How does an antibody grip a surface where greasy and charged side chains sit side by side? This site on bacterial small ribosomal subunit protein uS17 mixes phenylalanine and valine with lysines and acidic residues, largely on strands and loops. Covering the nonpolar groups tends to pay, but any charge that loses its water needs a new partner.

Target sequence: MKNENNKKIGDEVRRSAGNKRVLFGVVVSDKMKNTVVVEVNRLVKHPKYQKYFRVTKRYKADNPGNTKKVGDKVEMEECRPISKDKKFRITNS

Starting antibody Fv: VH: EVQLVQSGAEVKKPGASVKVSCKASGYRFLLFNMHWVRQAPGQGLEWIGGIDPLYRTTKYRRKFQGRVTMTADTSTSTVYMELSSLRSEDTAVYYCTRTLRPSPNSGLGYWGQGTLVTVSS VL: DVQVTQSPSSLSASVGDRVTITCRSSQSLLDSNGKNSLSWYLHKPGKAPQLLIYGASTRLSGVPDRFSGSGSGTDFTLTISSLQPEDFATYYCLQSLNGTPTFGQGTKVEIK

Backbone model:
């Protein structure tokens, strides 16, 4: 088994200290107070048809001070739930 | 510190291709877009195109569409620009340059040292 | 496609003079967040371009305060309030709306 550089299929890009998921995406909504919606896209190869397709997933992330706006690229880290649907925080200033 | 280190000068004949590399360090590679800008002798600065290394999507100036390919290697934090069907008019210094901020509209804040590409018969 | 035009193409000035350079865009450079996607660069032969002003009017840290930018929408100005010997260079404006930059043609500032 030679998977030491194995990149997991899905929304994983890299892991931070403590093995938390770190995702990169683009802000698609900034209308909520202290919260942005971040869209994460990746290309995955369908194992059966050997064609690439885009997988899109959206996450709510904590945006203290409302500093991130629609169109901004962001780095976010998985954290303890801040609210029911908000389990990420923005880590780039 | 943010650094953009480009590959060395190249001499090419008309009709050949050139591939210039730009190795980035000192920042989160996926968070910023990278662009290529050139200056031919006696001319102004000219945008060639840009790449979003996160999604590997590209935008090219129309006059270069079909002759330029930009790629990114996230494992080495390196961006490449390949220009094909070279002509003498493509003789220029080529710069890689990173956006100032993660916002794509933020301007071009950091620049590589430049790579001279000379196209001569 | 967004085009930007600088004026003048070149100028001669003495140390201490006030210099103004204008940049006019074919369409508004205000982005969806109300920020102007316009920046100014200094370029000397043999060196990479240097960012001076971004967002039309914000001076990059370390840039002398004699450099100022103004304007919004389609009309923009770079002002050097008191020209110094090291300021002879070619200056460029850059629009970066929609992440597709376009440079002006440049303004060569010659000292004396």
């Amino acid at each position: 088994m030679k998977n030491e550089n194995n990149k997991k299929i899905g929304d994983e890009v890299r892991r931070s200290a403590g093995n938390k998921r770190v995702l990169f995406g683009v802000v698609v909504s900034d209308k909520m107070k202290n919260t942005v919606v971040v869209e994460v896209n990746r290309l995955v190869k369908h194992p059966k048809y050997q064609k690439y397709f885009r997988v899109t997933k959206r996450y709510k992330a904590d945006n203290p001070g409302n500093t991130k706006k629609v169109g901004d690229k962001v780095e976010m880290e998985e954290c303890r739930p801040i609210s029911k649907d908000k389990k990420f925080r923005i880590t780039n200033s | 510190e943010v650094q953009l280190v480009q590959s060395g000068a190249e001499v090419k004949k008309p009709g050949a291709s050139v591939k210039v590399s730009c190795k980035a360090s000192g920042y989160r590679f996926l968070l910023f877009n990278m662009h290529w800008v050139r200056q031919a002798p006696g001319q102004g600065l000219e945008w060639i195109g840009g790449i979003d290394p996160l999604y590997r999507t590209t935008k090219y100036r129309r006059k270069f569409q079909g002759r330029v390919t930009m790629t990114a290697d996230t494992s080495t934090s390196t961006v490449y620009m390949e220009l094909s069907s070279l002509r003498s008019e493509d003789t220029a210094v080529y710069y890689c340059t990173r956006t100032l901020r993660p916002s794509p509209n933020s301007g071009l804040g950091y620049w590589g040292q430049g790579t001279l590409v000379t196209v001569s018969s | 496609d967004v085009q930007v035009t600088q004026s003048p193409s070149s100028l001669s000035a003495s140390v201490g003079d006030r210099v103004t350079i204008t940049c006019r865009s074919s369409q508004s450079l205000l982005d969806s967040n109300g920020k102007n996607s316009l920046s100014w660069y200094l370029h000397k032969p043999g060196k990479a371009p240097q960012l001076l002003i971004y967002g039309a009017s914000t001076r990059l840290s370390g840039v002398p305060d004699r450099f100022s930018g103004s304007g919004s929408g389609t009309d923009f100005t770079l002002t050097i309030s008191s020209l110094q010997p090291e300021d002879f260079a070619t200056y460029y404006c850059l629009q970066s709306l929609n992440g597709t930059p376009t440079f002006g043609q440049g303004t060569k500032v010659e000292i004396k």

HC and LC denote the antibody's heavy and light chains, and numbering is sequential along each chain. The structures and outcomes here all come from computation, so treat them as plausible estimates rather than measurements.

At the start, HC Leu30, Leu31 and Leu54 gather around target Phe24. HC Asn33 and Asp52 meet target Lys73, and HC Arg28 pairs with target Glu75. Each variant builds on the current lead, the best design so far.

## HC position 55

Problem: HC Tyr55 rests against target Val26 and Asn41 and hydrogen-bonds to the Glu39 backbone. What happens with leucine in its place?

Solution: Predicted affinity increases, making this the current lead. Leucine keeps the Val26 contact and makes a backbone hydrogen bond with target Arg54, while HC Phe32 gains one with target Lys73. A smaller nonpolar side chain may fit this patch more comfortably.

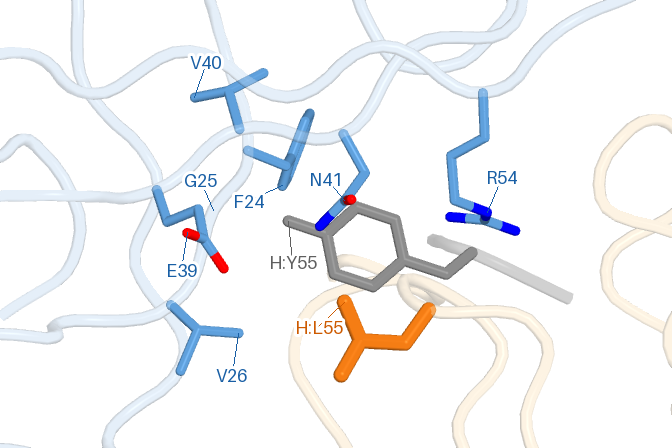
Leucine in place of HC Tyr55 near target Val26, Asn41 and Arg54, with the old side chain gray, the new one orange and target residues blue. Dashes in these pictures mark polar contacts in a single prediction; the text follows the consensus of the predictions, so the two can differ.

## LC position 37

Problem: LC Ser37 has no consistent contact with the target. Does alanine in its place matter?

Solution: The replacement is predicted to be harmless, but brings no gain and is not kept. Alanine does not engage the target either.

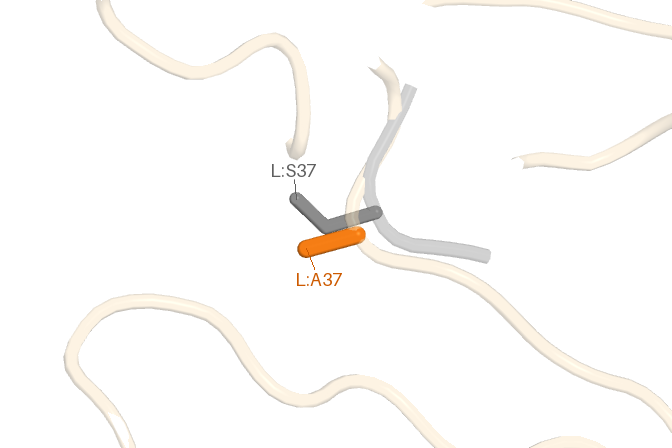
Alanine in place of LC Ser37, with no target residue close enough to show.

## HC position 30

Problem: HC Leu30 touches target Phe24 and makes a backbone hydrogen bond with Lys73. How does tyrosine fare in its place?

Solution: It ranks worse, and leucine stays. Tyrosine keeps both interactions and reaches target Gly10 and Asp11, but HC Phe32 loses its backbone bond to Lys73. The larger ring may disturb its own loop.

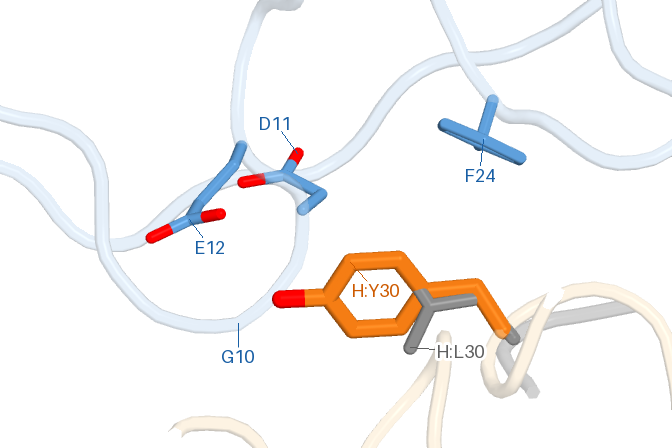
Tyrosine in place of HC Leu30, beside target Gly10, Asp11 and Phe24.

## HC position 56

Problem: HC Arg56 leans on target Leu43. What does serine do in its place?

Solution: Predicted binding is about level, so the current lead stands. The contact disappears and the antibody shifts, suggesting that this interaction contributes little here.

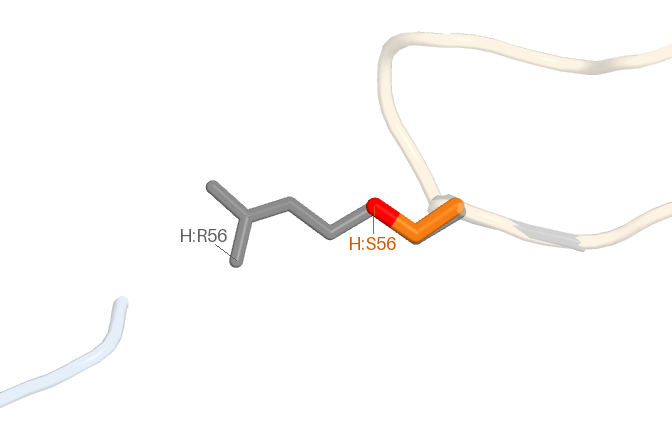
Serine in place of HC Arg56, with the old binder laid onto the new pose and no target residue near enough to draw.

## HC positions 52 and 56

Problem: HC Asp52 forms a salt bridge with target Lys73, and HC Arg56 touches target Leu43. What about serine in place of Asp52 and lysine in place of Arg56?

Solution: The pair is predicted to weaken binding and is dropped. Serine only grazes Lys73, the new lysine finds no stable partner, and HC Leu30 and Phe32 lose their backbone bonds to Lys73. Since losing Arg56 was tolerated before, the missing salt bridge is the likelier cause.

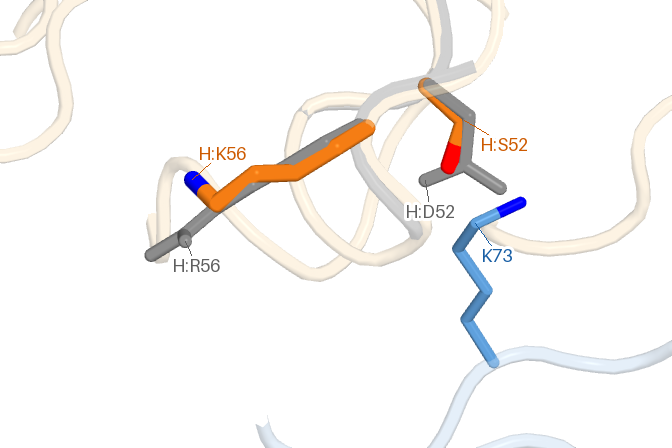
Serine in place of HC Asp52 and lysine in place of HC Arg56, with target Lys73.

## HC positions 33 and 107

Problem: HC Asn33 hydrogen-bonds to target Lys73, while HC Gly107 has no lasting target contact. What follows from threonine in place of Asn33 and proline in place of Gly107?

Solution: This variant comes out ahead in the prediction and becomes the current lead. Threonine keeps the hydrogen bond, and the third HC loop engages as the antibody shifts. HC Pro102 bonds backbone to backbone with target Lys73, HC Ser103 hydrogen-bonds to target Asp72, and HC Pro104 settles on target Gly71.

In exchange, HC Leu30 and Phe32 lose their backbone bonds, and LC Asn33 loosens from target Lys69. Pro107 does not engage the target and may shape the loop by restricting its backbone, though neither replacement can be credited alone.

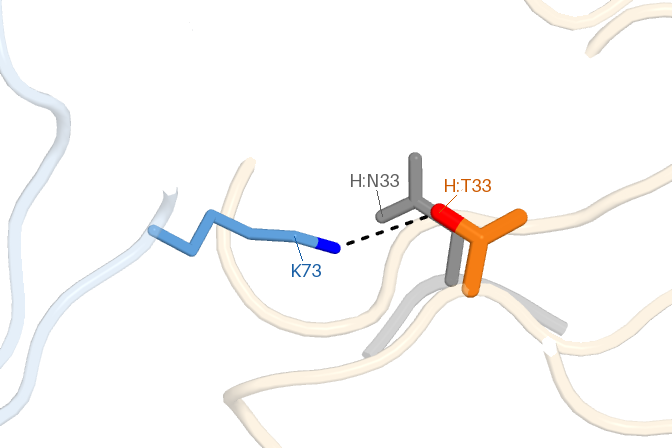
Threonine in place of HC Asn33, beside target Lys73.

## HC positions 26, 54 and 102

Problem: HC Gly26 has no regular target partner, HC Leu54 covers target Phe24, Gly25 and Lys73, and HC Pro102 touches and bonds to Lys73. What about asparagine in place of Gly26, isoleucine in place of Leu54 and alanine in place of Pro102?

Solution: Predicted affinity decreases, and none is kept. Asparagine adds no contact and alanine preserves proline's, but isoleucine retains only Phe24, and HC Leu55 leaves target Val26. Branching nearer the backbone at position 54 may spoil the fit, although the effects are not separated.

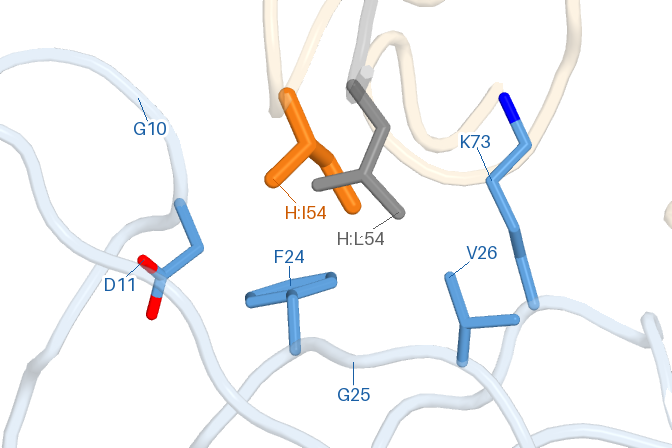
Isoleucine in place of HC Leu54, near target Phe24, Gly25, Val26 and Lys73.

## HC position 104

Problem: HC Pro104 lies against target Gly71. What is the effect of histidine in its place?

Solution: The variant ranks far worse, so proline remains. Histidine merely brushes target Val70 and Gly71. LC Asn33 regains target Lys69, but the hydrogen bonds from HC Thr33, Pro102 and Ser103 all vanish. Proline's compact, rigid ring probably helps align its neighbors.

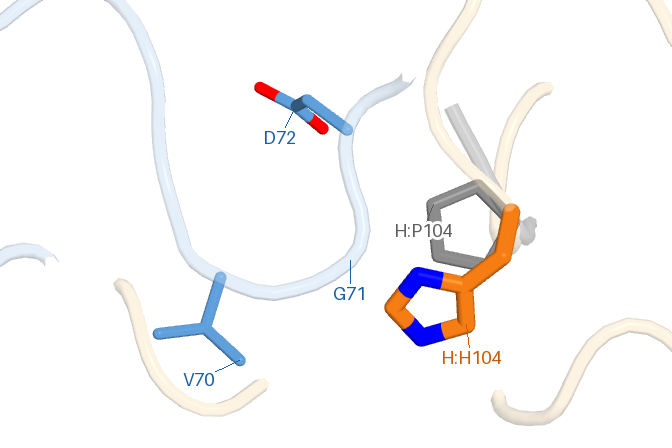
Histidine in place of HC Pro104, near target Val70, Gly71 and Asp72.

## HC position 32

Problem: HC Phe32 now only skims target Lys73. Does tyrosine in its place change anything?

Solution: Predicted affinity is essentially unchanged, and phenylalanine stays. Tyrosine makes the same glancing contact, so its hydroxyl apparently adds little.

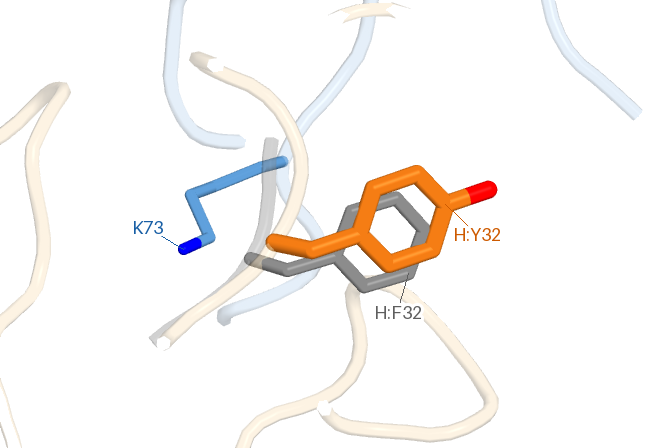
Tyrosine in place of HC Phe32, near target Lys73.

## HC positions 32, 33 and 102

Problem: Around target Lys73, HC Phe32 makes faint contact, while HC Thr33 and Pro102 form hydrogen bonds. What happens with arginine in place of Phe32, isoleucine in place of Thr33 and glutamate in place of Pro102?

Solution: The combination is predicted to be very harmful and is discarded. Arginine gains a backbone bond to Lys73, and glutamate a salt bridge with target Lys68. However, isoleucine loses threonine's hydrogen bond, glutamate sits beside the like-charged target Asp72, and HC Ser103 lets go of that residue. Repulsion and lost polar contacts plausibly outweigh the gains.

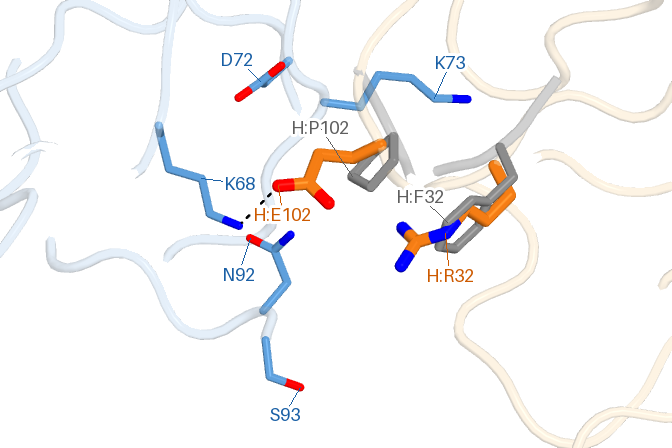
Glutamate in place of HC Pro102 and arginine in place of HC Phe32, with target Lys68, Asp72 and Lys73.

## HC positions 33 and 55

Problem: HC Thr33 hydrogen-bonds to target Lys73, and HC Leu55 touches target Val26. How do aspartate in place of Thr33 and tyrosine in place of Leu55 fare?

Solution: They come out behind in the prediction, leaving the current lead unchanged. Aspartate forms a salt bridge with Lys73 and tyrosine recovers its original contacts, so the contacts do not explain the drop. The earlier comparison at position 55 casts suspicion on tyrosine.

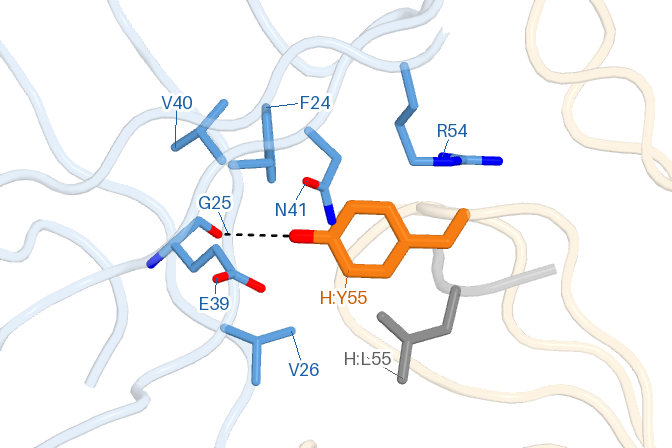
Tyrosine in place of HC Leu55, near target Val26, Glu39 and Asn41.

## HC positions 33 and 52

Problem: HC Thr33 and Asp52 meet target Lys73 through a hydrogen bond and a salt bridge. What about alanine in place of Thr33 and glycine in place of Asp52?

Solution: Predicted affinity decreases sharply, and both are set aside. No reliable bound arrangement emerges, so new contacts cannot be described. Removing two of the lysine's polar partners presumably costs the antibody an anchor.

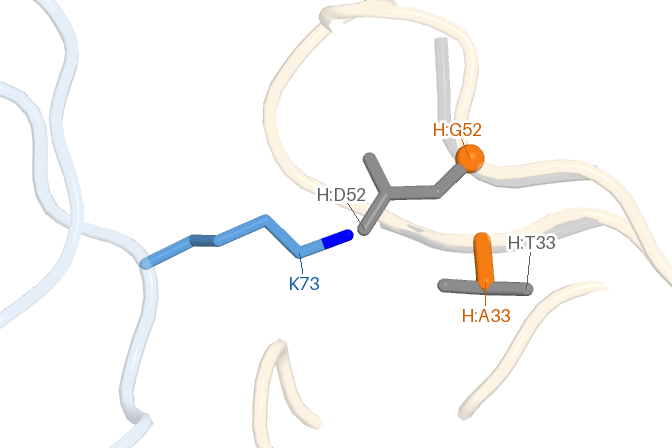
Alanine in place of HC Thr33 and glycine in place of HC Asp52, laid onto the earlier design's pose beside target Lys73.

## HC positions 33 and 103, LC position 37

Problem: HC Thr33 and Ser103 hydrogen-bond to target Lys73 and Asp72 respectively, while LC Ser37 has no target partner. What comes of aspartate in place of Thr33, lysine in place of Ser103 and alanine in place of Ser37?

Solution: Together they are predicted to strengthen binding, and all three enter the current lead. Both hydrogen bonds give way to salt bridges, although HC Asp52 and Pro102 fit less snugly against Lys73. Alanine still makes no contact and was neutral alone, so matching the two adjacent target charges is the likely benefit.

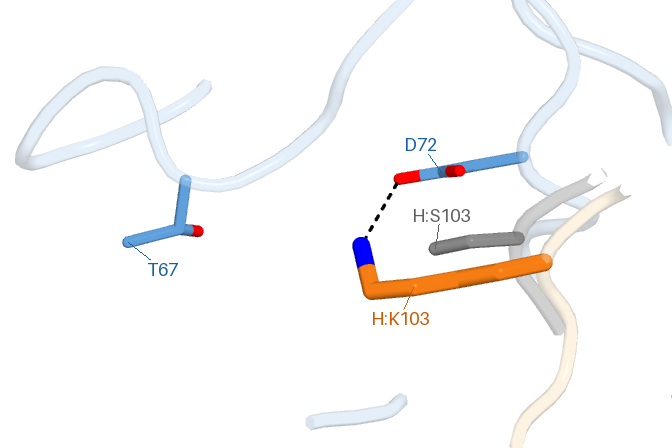
Lysine in place of HC Ser103, near target Thr67 and Asp72.

## HC position 31, LC position 33

Problem: HC Leu31 nestles among target Phe24, Lys73, Val74, Glu75 and Asn92, while LC Asn33 grazes target Lys69. What about phenylalanine in place of Leu31 and threonine in place of Asn33?

Solution: This variant falls far behind in the prediction and is not kept. Threonine rests against Lys69, but phenylalanine loses Lys73. HC Leu30 also slips off target Asp11 and Phe24, and HC Arg28 loses its packing against Glu75. The bulkier ring may displace its neighbors, though it is not tested alone.

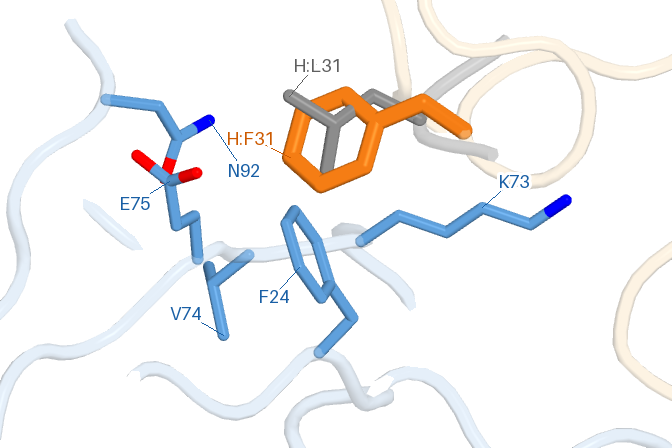
Phenylalanine in place of HC Leu31, among target Phe24, Lys73, Val74, Glu75 and Asn92.

## HC positions 103 and 104

Problem: HC Lys103 pairs with target Asp72, and HC Pro104 sits on target Gly71. What happens with serine in place of Lys103 and isoleucine in place of Pro104?

Solution: Binding is predicted to weaken greatly, so the current lead stays. Both new residues only brush Gly71 and Asp72, and HC Arg56 loses target Glu12 and Leu43. The lost Asp72 salt bridge may contribute, and the earlier histidine result suggests that losing proline does too.

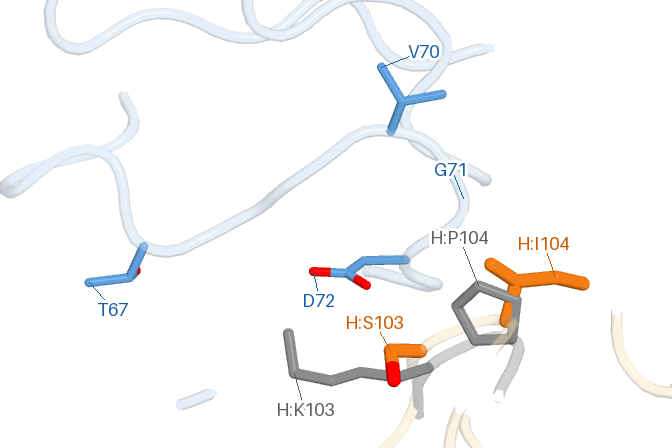
Serine in place of HC Lys103 and isoleucine in place of HC Pro104, near target Gly71 and Asp72.

## What this target wants

The best design overall carries HC Asp33, Leu55, Lys103 and Pro107, plus LC Ala37. It ranks far better than the start, with a confidently predicted interface.

Final sequence: VH: EVQLVQSGAEVKKPGASVKVSCKASGYRFLLFDMHWVRQAPGQGLEWIGGIDPLLRTTKYRRKFQGRVTMTADTSTSTVYMELSSLRSEDTAVYYCTRTLRPKPNSPLGYWGQGTLVTVSS VL: DVQVTQSPSSLSASVGDRVTITCRSSQSLLDSNGKNALSWYLHKPGKAPQLLIYGASTRLSGVPDRFSGSGSGTDFTLTISSLQPEDFATYYCLQSLNGTPTFGQGTKVEIK

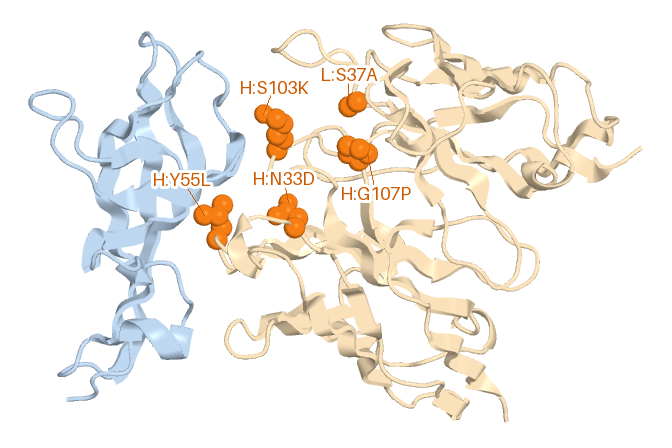
The whole final complex, with the target pale blue, the binder pale orange and side chains that differ from the start as orange spheres.

The predictions favor matched charges: acidic side chains at HC 33 and 52 around target Lys73, and lysine at HC 103 opposite target Asp72. Beside these, they favor proline at HC 104 against target Gly71, in a loop whose backbone bonds to Lys73 at HC 102 and which HC Pro107 may help shape.

Over target Phe24 and Val26, they favor leucines at HC 30, 31, 54 and 55, flanked by the untested salt bridge from HC Arg28 to target Glu75. They disfavor variants that put aromatic rings at HC 30, 31 or 55, replace HC Pro104, strip Lys73 of polar partners or bring an acid near Asp72, although several of these lessons rest on combined replacements.